Side chain swaps in a minibinder against a DUF4393 domain-containing protein

The target is a bacterial DUF4393 domain-containing protein: MMTRAVNAALSPVEGLVWGVERIRDFVRERVASKLENVPPEDIQQPKPHIAVPAIEALRYTGTESDLAELYANLLATSMDKTTAYRAHPAFVDMIKNMSPDEAKLMGFFATNGNQPLITIKLVVNEQGGFHITHRHISLLAVKAGCEHPPLAANYLDNLARLGLIAIPDRYFTDEEVYTEIEDFPPIKKIREELGKRDGCRVEIDRLIVEVTDLGQQFIRACVMDKSSQARS

The starting minibinder is: MKPVTIRLKRQGGRLTVVVRIFSPDEITTHEAEFPESALDLVAAFLRKRGISEDNVQRVLEALRKSPDGREALVSARID

Predicted complex (target, then binder):
Amino acid sequence: MMTRAVNAALSPVEGLVWGVERIRDFVRERVASKLENVPPEDIQQPKPHIAVPAIEALRYTGTESDLAELYANLLATSMDKTTAYRAHPAFVDMIKNMSPDEAKLMGFFATNGNQPLITIKLVVNEQGGFHITHRHISLLAVKAGCEHPPLAANYLDNLARLGLIAIPDRYFTDEEVYTEIEDFPPIKKIREELGKRDGCRVEIDRLIVEVTDLGQQFIRACVMDKSSQARS
Amino acid sequence: MKPVTIRLKRQGGRLTVVVRIFSPDEITTHEAEFPESALDLVAAFLRKRGISEDNVQRVLEALRKSPDGREALVSARID
């Protein structure tokens, strides 16, 4: 019953994008599941400038990745009359420029909000000259379950380039969020080794990874599963 | 309960306080500046936005302790 309404809304768009049958079946099944709580009268055809590129991207990405789930969420958002305004065409391009680990990070931010990180500096003179030894260190990739945690800073750089996060010169007033990072054994060992250098002093910049307003819109449209959201 | 962020900065004898409230359908922003001596006015501003007394005190302490020109953030929730 819900599946029929979803299939009917998708049929005109599928004809525009010459898709492999398996992609069609994935989209119909996953999108129908995400729309299970949407009344059939609120289901609409997704706009082609969203649906065509999303389905086409699935041909290259495949159907078995964290990225495929983001495309399915975006399609579902665009097919509900009450949420379609959230489905920005630019989000397809953003997903195309993400790795699966970066999708995991966005999922973590969706659940946990803004997060702490640090930069380690070695101050080398009285005038405050310094070297940044370790930039944008966090526990994020470990906590989010990323496949390649040592790439965490690179992932944050890419998400910032996409405009989904920022690392402004702000800090949390709660010191405990930072001591968790600073006292994590590999990081603590780095701080201790740097602290042994004569004439140098270790300093830590305490910072924030902040989800931008665009990042919040992306989370609402692409990251949060529509079937687990309350309808307003 | 709605998430709230409170950004605060002391710079050049001025206090800047920005409250952002994240409702399901909108983000509301309230911003004000105060003389550095006017912590009681900051507290009143925050209470008017529904900020709990514990979080008001966290903001006032942060304004006292923060390096001049550095922005701090307090995370909170309101009804």
């Amino acid at each position: 019953m819900m599946t029929r309404a979803v299939n009917a809304a998708l049929s005109p768009v599928e004809g525009l994008v010459w898709g492999v049958e398996r992609i069609r079946d994935f989209v119909r099944e996953r999108v129908a599941s995400k729309l299970e709580n949407v009344p059939p009268e609120d289901i609409q055809q997704p706009k082609p400038h969203i649906a065509v590129p999303a389905i086409e991207a699935l041909r290259y990405t495949g159907t078995e990745s964290d990225l495929a789930e983001l495309y399915a969420n975006l399609l579902a958002t665009s097919m509900d009359k009450t949420t379609a305004y959230r489905a920005h065409p630019a989000f397809v391009d953003m997903i195309k420029n993400m790795s699966p680990d970066e999708a995991k990070l966005m999922g973590f931010f969706a659940t946990n909000g803004n997060q702490p990180l640090i930069t380690i500096k070695l101050v080398v003179n009285e005038q405050g000259g310094f070297h940044i030894t370790h930039r944008h260190i966090s526990l994020l990739a470990v906590k989010a379950g990323c496949e390649h945690p040592p790439l965490a800073a690179n992932y944050l750089d890419n998400l910032a380039r996409l405009g989904l996060i920022a690392i402004p010169d702000r800090y949390f007033t709660d010191e405990e969020v930072y001591t968790e990072i600073e006292d994590f054994p590999p990081i603590k060992k780095i701080r201790e080794e740097l602290g042994k250098r004569d004439g140098c002093r270790v300093e830590i910049d305490r910072l924030i990874v902040e989800v931008t307003d665009l990042g919040q819109q992306f989370i609402r449209a692409c990251v949060m599963d529509k079937s687990s959201q309350a309808r307003s | 309960m709605k998430p709230v962020t409170i950004r605060l900065k002391r710079q050049g004898g001025r206090l800047t306080v920005v409250v952002r409230i994240f409702s399901p359908d909108e983000i509301t922003t309230h911003e004000a500046e105060f003389p550095e001596s006017a912590l009681d006015l900051v507290a009143a501003f925050l209470r008017k936005r529904g900020i709990s007394e514990d979080n008001v005190q966290r903001v006032l302490e942060a304004l006292r302790k923060s390096p001049d020109g550095r922005e701090a953030l307090v995370s909170a929730r309101i009804d």

All structures and changes in binding described here are computed predictions, not laboratory measurements.

1. Q: What does R58H+L73W do to the starting design? A: The variant scores far below it, and the model cannot place it reliably on the target. The binder's Arg58 only grazes target Thr173 and Asp174, whereas its Leu73 pairs its backbone with target Tyr171 and Thr173 and rests against Phe172 and Ile208. Tryptophan may be too bulky there, though the two swaps are not tested apart.

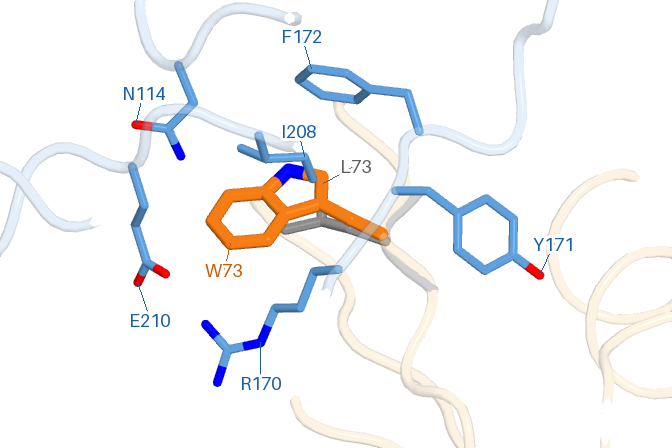
L73W near target Arg170, Phe172 and Ile208, with the old side chain in gray, the new one in orange and target residues in blue. Only one of the repeated predictions is pictured each time, with dashes for its possible hydrogen bonds; the description keeps to bonds found in a majority of the models.

2. Q: How does R7K+E71L compare with the start? A: The modelled interaction gets much weaker, with no dependable binding position. The binder's Arg7 and Glu71 both lie against target Arg170, the first as a like charge and the second in a salt bridge. Lysine keeps the positive charge while leucine removes the negative one, which may leave the repulsion unbalanced.

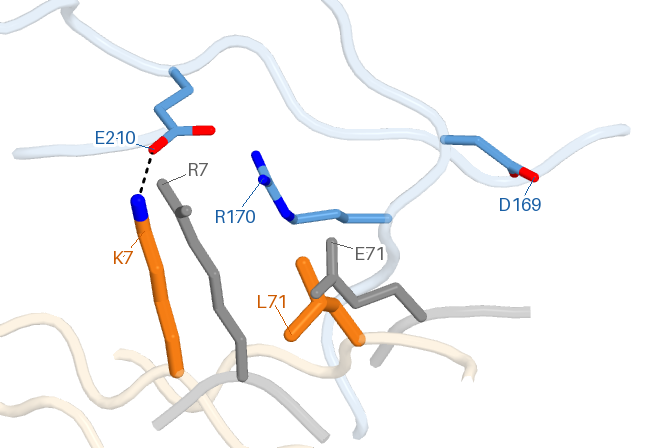
R7K+E71L beside target Asp169, Arg170 and Glu210.

3. Q: What happens with E71F alone? A: This variant is far less likely to bind than the start, by the model, and its placement is uncertain. Phenylalanine could in principle keep Glu71's backbone hydrogen bond to target Tyr171 and lie against Arg170, but it cannot form the salt bridge. That suggests the negative charge matters here.

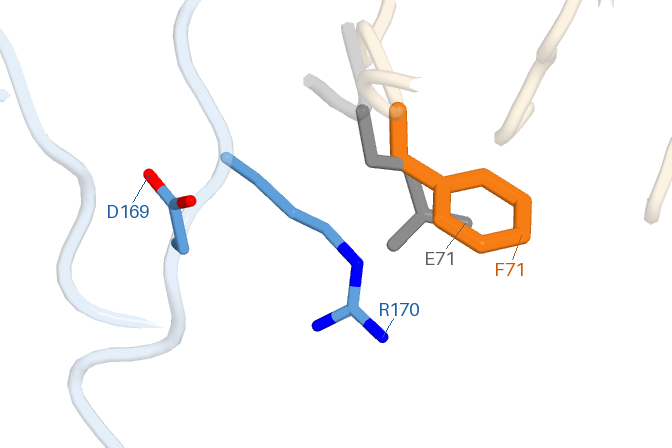
E71F next to target Asp169 and Arg170.

4. Q: Where does D25N+A72V rank? A: It scores below the start and has no well-defined position on the target. Asparagine removes the charge that Asp25, in a binder loop, uses in a salt bridge with target Arg86. Valine adds bulk where Ala72, on the binder's fourth strand, meets target Tyr171. Either swap could be responsible.

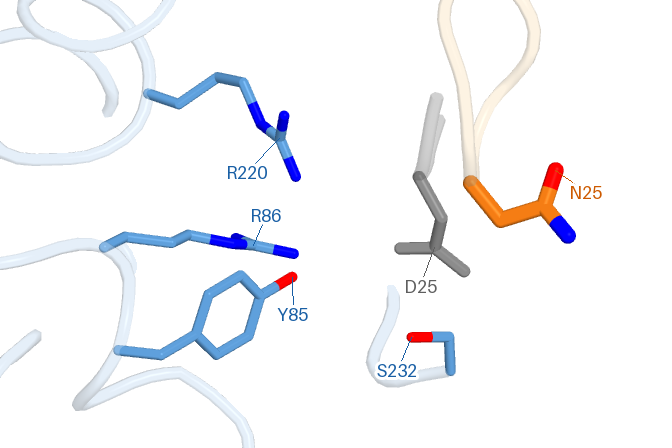
D25N, with the variant laid onto the earlier design's pose, near target Tyr85, Arg86, Arg220 and Ser232.

5. Q: What comes of S66F+R70E? A: Predicted binding falls far below that of the start, and no reliable complex emerges. The binder's Ser66 originally hydrogen bonds to target Tyr171. Its Arg70 leans on the same tyrosine, forms a salt bridge with target Asp169 and bonds to the backbone of target Arg206. Glutamate would probably repel Asp169, although the phenylalanine may contribute too.

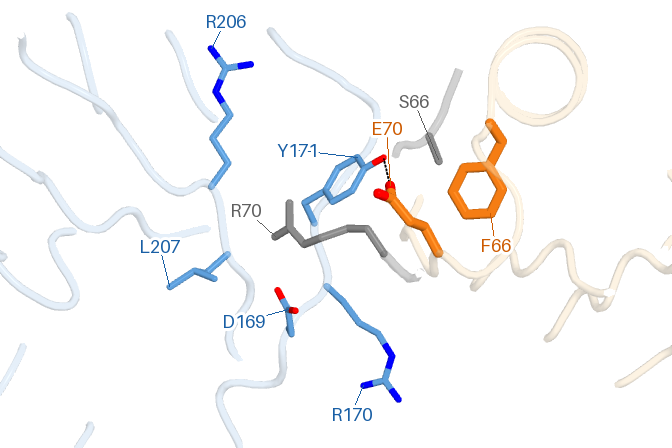
S66F+R70E among target Asp169, Tyr171 and Arg206.

6. Q: How does R20N fare? A: The modelled interaction gets weaker than at the start, leaving the binder's position in doubt. Arg20 reaches from the binder's second strand to form a salt bridge with Asp213 on a target helix. Asparagine is shorter and neutral, so losing that pairing is the likely cost.

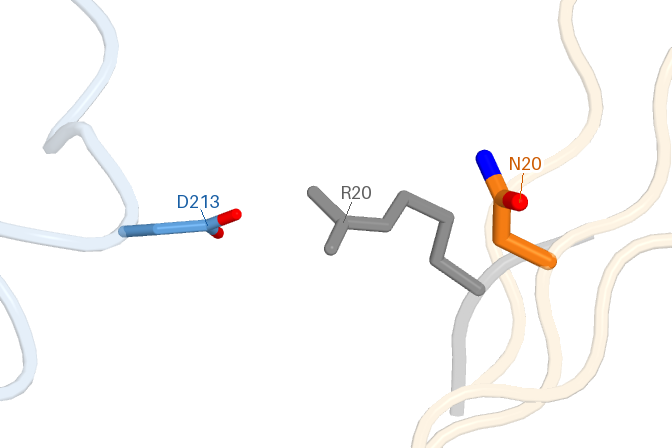
R20N opposite target Asp213.

7. Q: And S66F+A72Q? A: By the model, it is less likely to bind than the start, and its contacts cannot be read with confidence. Both swaps replace small binder residues that touch target Tyr171, Ser66 through a hydrogen bond and Ala72 through packing. Two larger side chains may crowd the ring, but their shares cannot be separated.

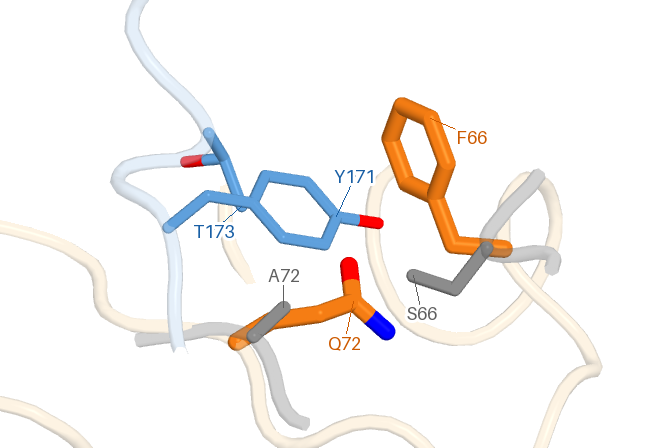
S66F+A72Q around target Tyr171 and Thr173.

8. Q: What is the effect of R7K+E71R? A: The variant scores far below the start, without a settled binding position. Binder position 7 stays positive while position 71 turns from negative to positive, so target Arg170 would face two like charges and lose its salt bridge. Every variant that removes Glu71 shows a large drop, which points to the acid as the common factor.

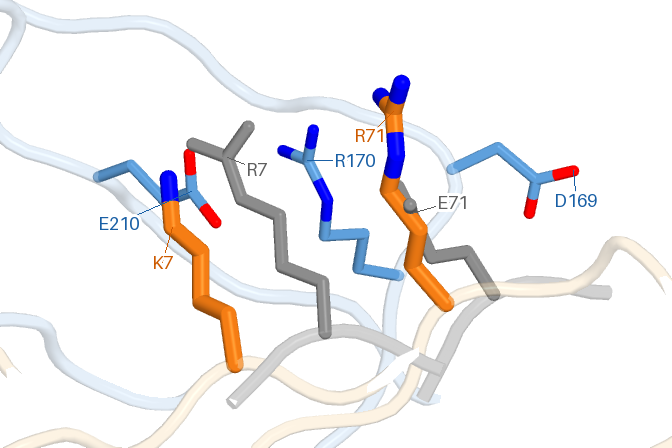
R7K+E71R alongside target Asp169, Arg170 and Glu210.

9. Q: What does A72V do by itself? A: The modelled interaction is weaker than at the start, and the binder is not reliably placed. Ala72 touches target Tyr171 and sits between two binder residues that pair with the target's backbone, so a branched side chain may disturb a close fit. This swap could account for the drop with D25N+A72V without any help from position 25.

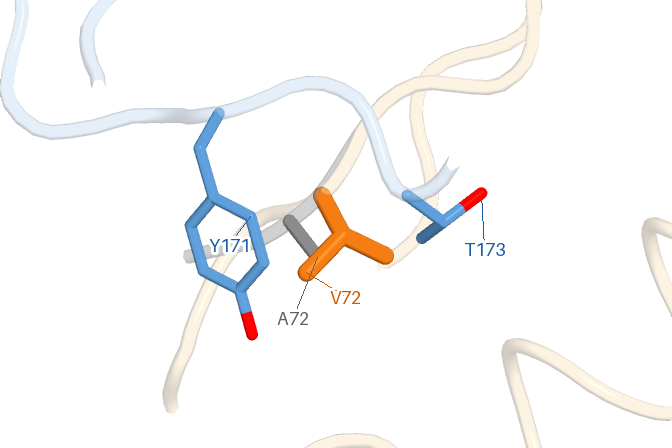
A72V beside target Tyr171 and Thr173.

10. Q: How does the model judge R70H? A: It rates the variant far less likely to bind than the start and finds no convincing arrangement. Histidine is shorter than arginine and mostly uncharged, so it probably cannot keep both the salt bridge to target Asp169 and the bond to the backbone of target Arg206. Losing the binder's Arg70 is costly even with Ser66 intact.

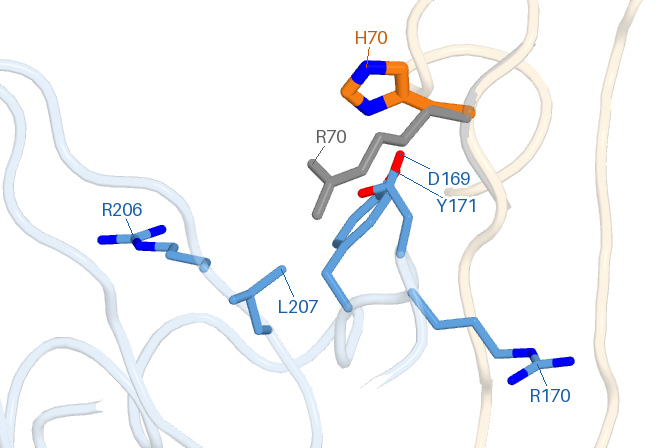
R70H, with the variant laid onto the earlier design's pose, near target Asp169, Tyr171 and Arg206.

11. Q: What follows from D25Q? A: The variant scores about level with the start, which remains the best design so far. The salt bridge to target Arg86 disappears, and the binder's Gln25 instead makes a backbone hydrogen bond to target Arg220. The bridge therefore seems dispensable, or else the new bond makes up for it.

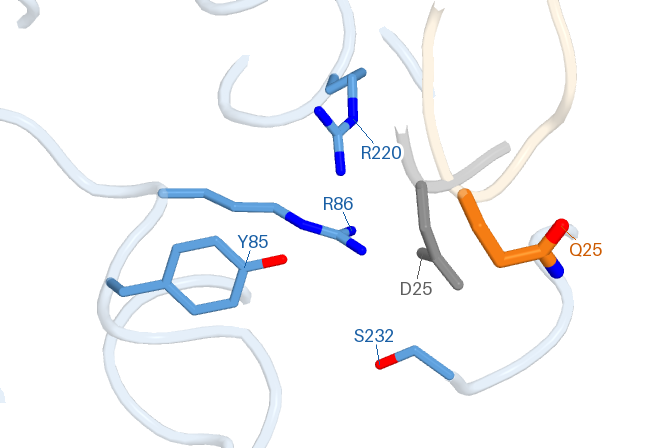
D25Q with target Tyr85, Arg86, Arg220 and Ser232.

12. Q: Where does S23D+V74H land? A: It scores above the start and becomes the best design so far, so both swaps carry forward. Binder position 23 has no consistent target contact as either serine or aspartate. At binder position 74, valine's packing against target Thr173 gives way to a hydrogen bond from histidine. A polar partner plausibly suits that threonine, though neither swap is tested alone.

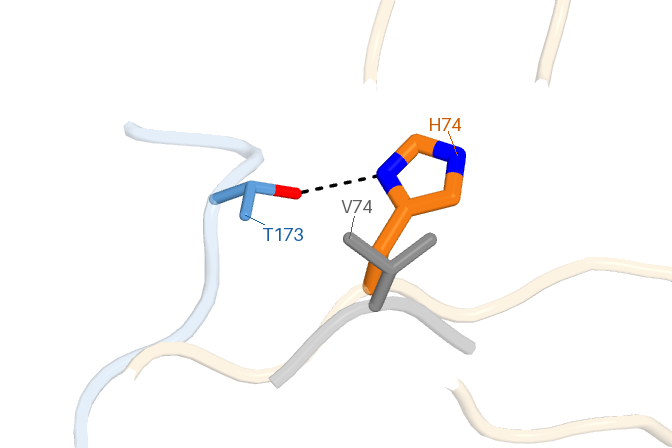
V74H next to target Thr173.

13. Q: What happens when L73E is added? A: The modelled interaction gets much stronger, and the swap joins the best design so far. The binder's Glu73 keeps leucine's backbone pairing with target Tyr171 and Thr173 and its packing against Phe172 and Ile208. It gains a salt bridge and packing with target Arg170, a hydrogen bond to Asn114 and a further backbone bond to Thr173. Glutamate apparently suits a mixed site, its carbon stem meeting the nonpolar residues and its charged tip the polar ones.

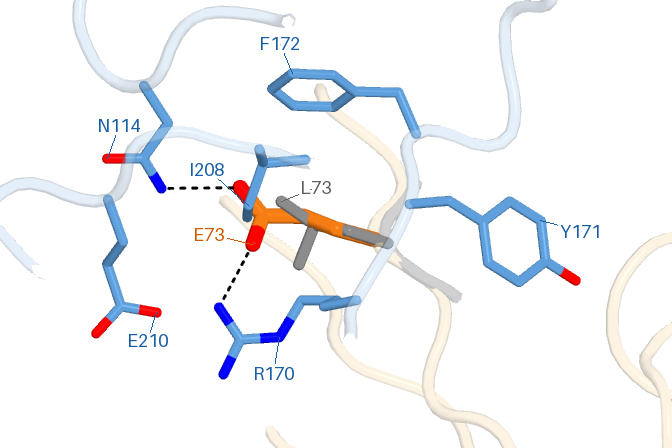
L73E among target Asn114, Arg170, Phe172 and Ile208.

14. Q: How does A72W fare on this background? A: It scores below the best design so far and is not kept. The binder's Trp72 lies against target Thr173 as well as Tyr171, but its Ser66 loses the hydrogen bond to Tyr171 and its Glu73 loses a backbone bond to Thr173. The large ring seems to gain contact at its neighbours' expense, consistent with the drops for the valine and glutamine variants.

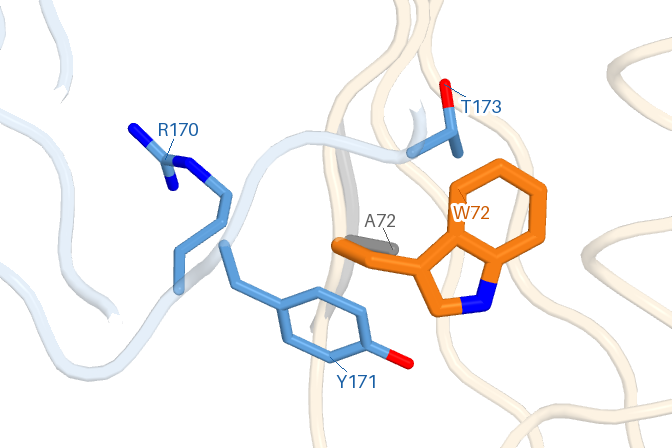
A72W near target Arg170, Tyr171 and Thr173.

15. Q: What does S66L change? A: The variant is more likely to bind, by the model, and takes over as the best design so far. The binder's Leu66 packs against target Tyr171 in place of serine's hydrogen bond, while its Arg70 loses the bond to the backbone of target Arg206. Nonpolar contact with the ring appears to outweigh both losses. Phenylalanine appears here only with other swaps, so its own effect is unknown.

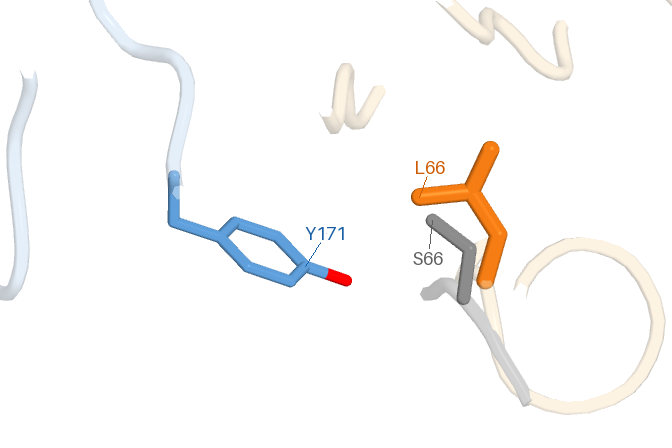
S66L beside target Tyr171.

16. Q: What is the outcome of R7W+E73Y? A: Predicted binding drops far below that of the best design so far, with no trustworthy placement. Tyrosine removes the charge that the binder's Glu73 offers target Arg170, and tryptophan cannot keep the salt bridge that its Arg7 now makes with target Glu210. As with L73W, an aromatic ring may fit poorly at position 73, but both cases involve a second swap.

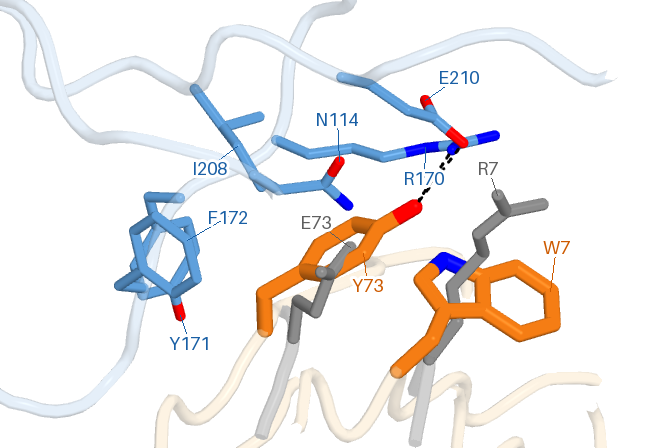
R7W+E73Y among target Asn114, Arg170, Phe172, Ile208 and Glu210.

17. Q: How does R7M+F22Y compare? A: The modelled interaction is essentially unchanged, and the best design so far stays as it is. The binder's Met7 still rests on target Arg170, shedding both the like-charge contact and the salt bridge to target Glu210, effects that may cancel. Its Tyr22 lies against target Gln216 just as phenylalanine does.

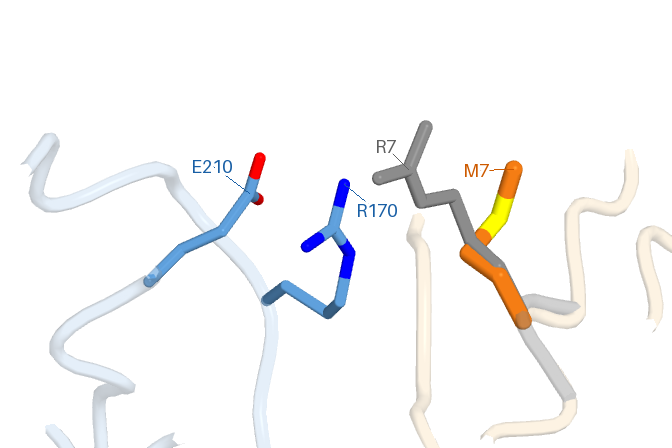
R7M near target Arg170 and Glu210.

The best design overall carries S23D+S66L+L73E+V74H and scores far above the start in predicted binding: MKPVTIRLKRQGGRLTVVVRIFDPDEITTHEAEFPESALDLVAAFLRKRGISEDNVQRVLEALRKLPDGREAEHSARID

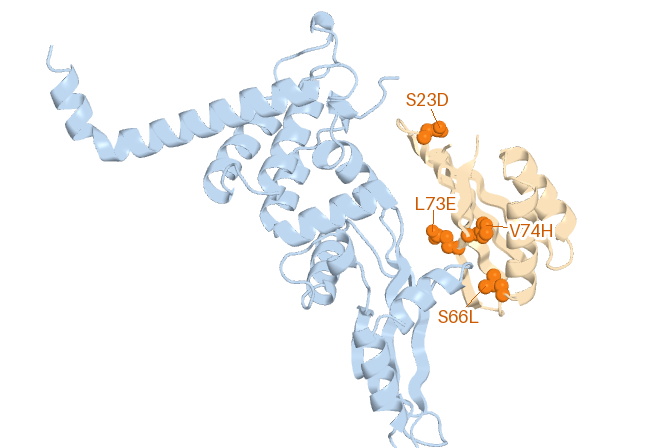
The whole final complex, with the target in pale blue, the binder in pale orange and the side chains that differ from the start as orange spheres.

The predictions favor a binder whose fourth strand, here positions 70 to 74, runs along the target loop from Asp169 to Thr173 and pairs with its backbone. On that strand they favor arginine at 70 for target Asp169, glutamate at 71 for target Arg170, and a small alanine at 72 against target Tyr171. Glutamate at 73 gives the largest predicted gain, reaching target Arg170 and Asn114 while still covering Phe172 and Ile208. Histidine at 74 offers target Thr173 a hydrogen bond, although its benefit is seen only together with S23D.

Beyond the strand, the model prefers leucine to serine at binder position 66, against target Tyr171, and arginine to asparagine at 20, opposite target Asp213. The binder's Phe22 and Ile27 rest on target Gln216, and its Ala62 on target Thr173, but their importance is not established. There is some latitude at the binder's positions 25, 7 and 22, where D25Q and R7M+F22Y make little predicted difference.

The predictions disfavor removing or reversing the charges at binder positions 70 and 71, giving up its Arg20, and enlarging its Ala72. Aromatic rings at 73 also look unfavorable, on the less direct evidence of paired swaps.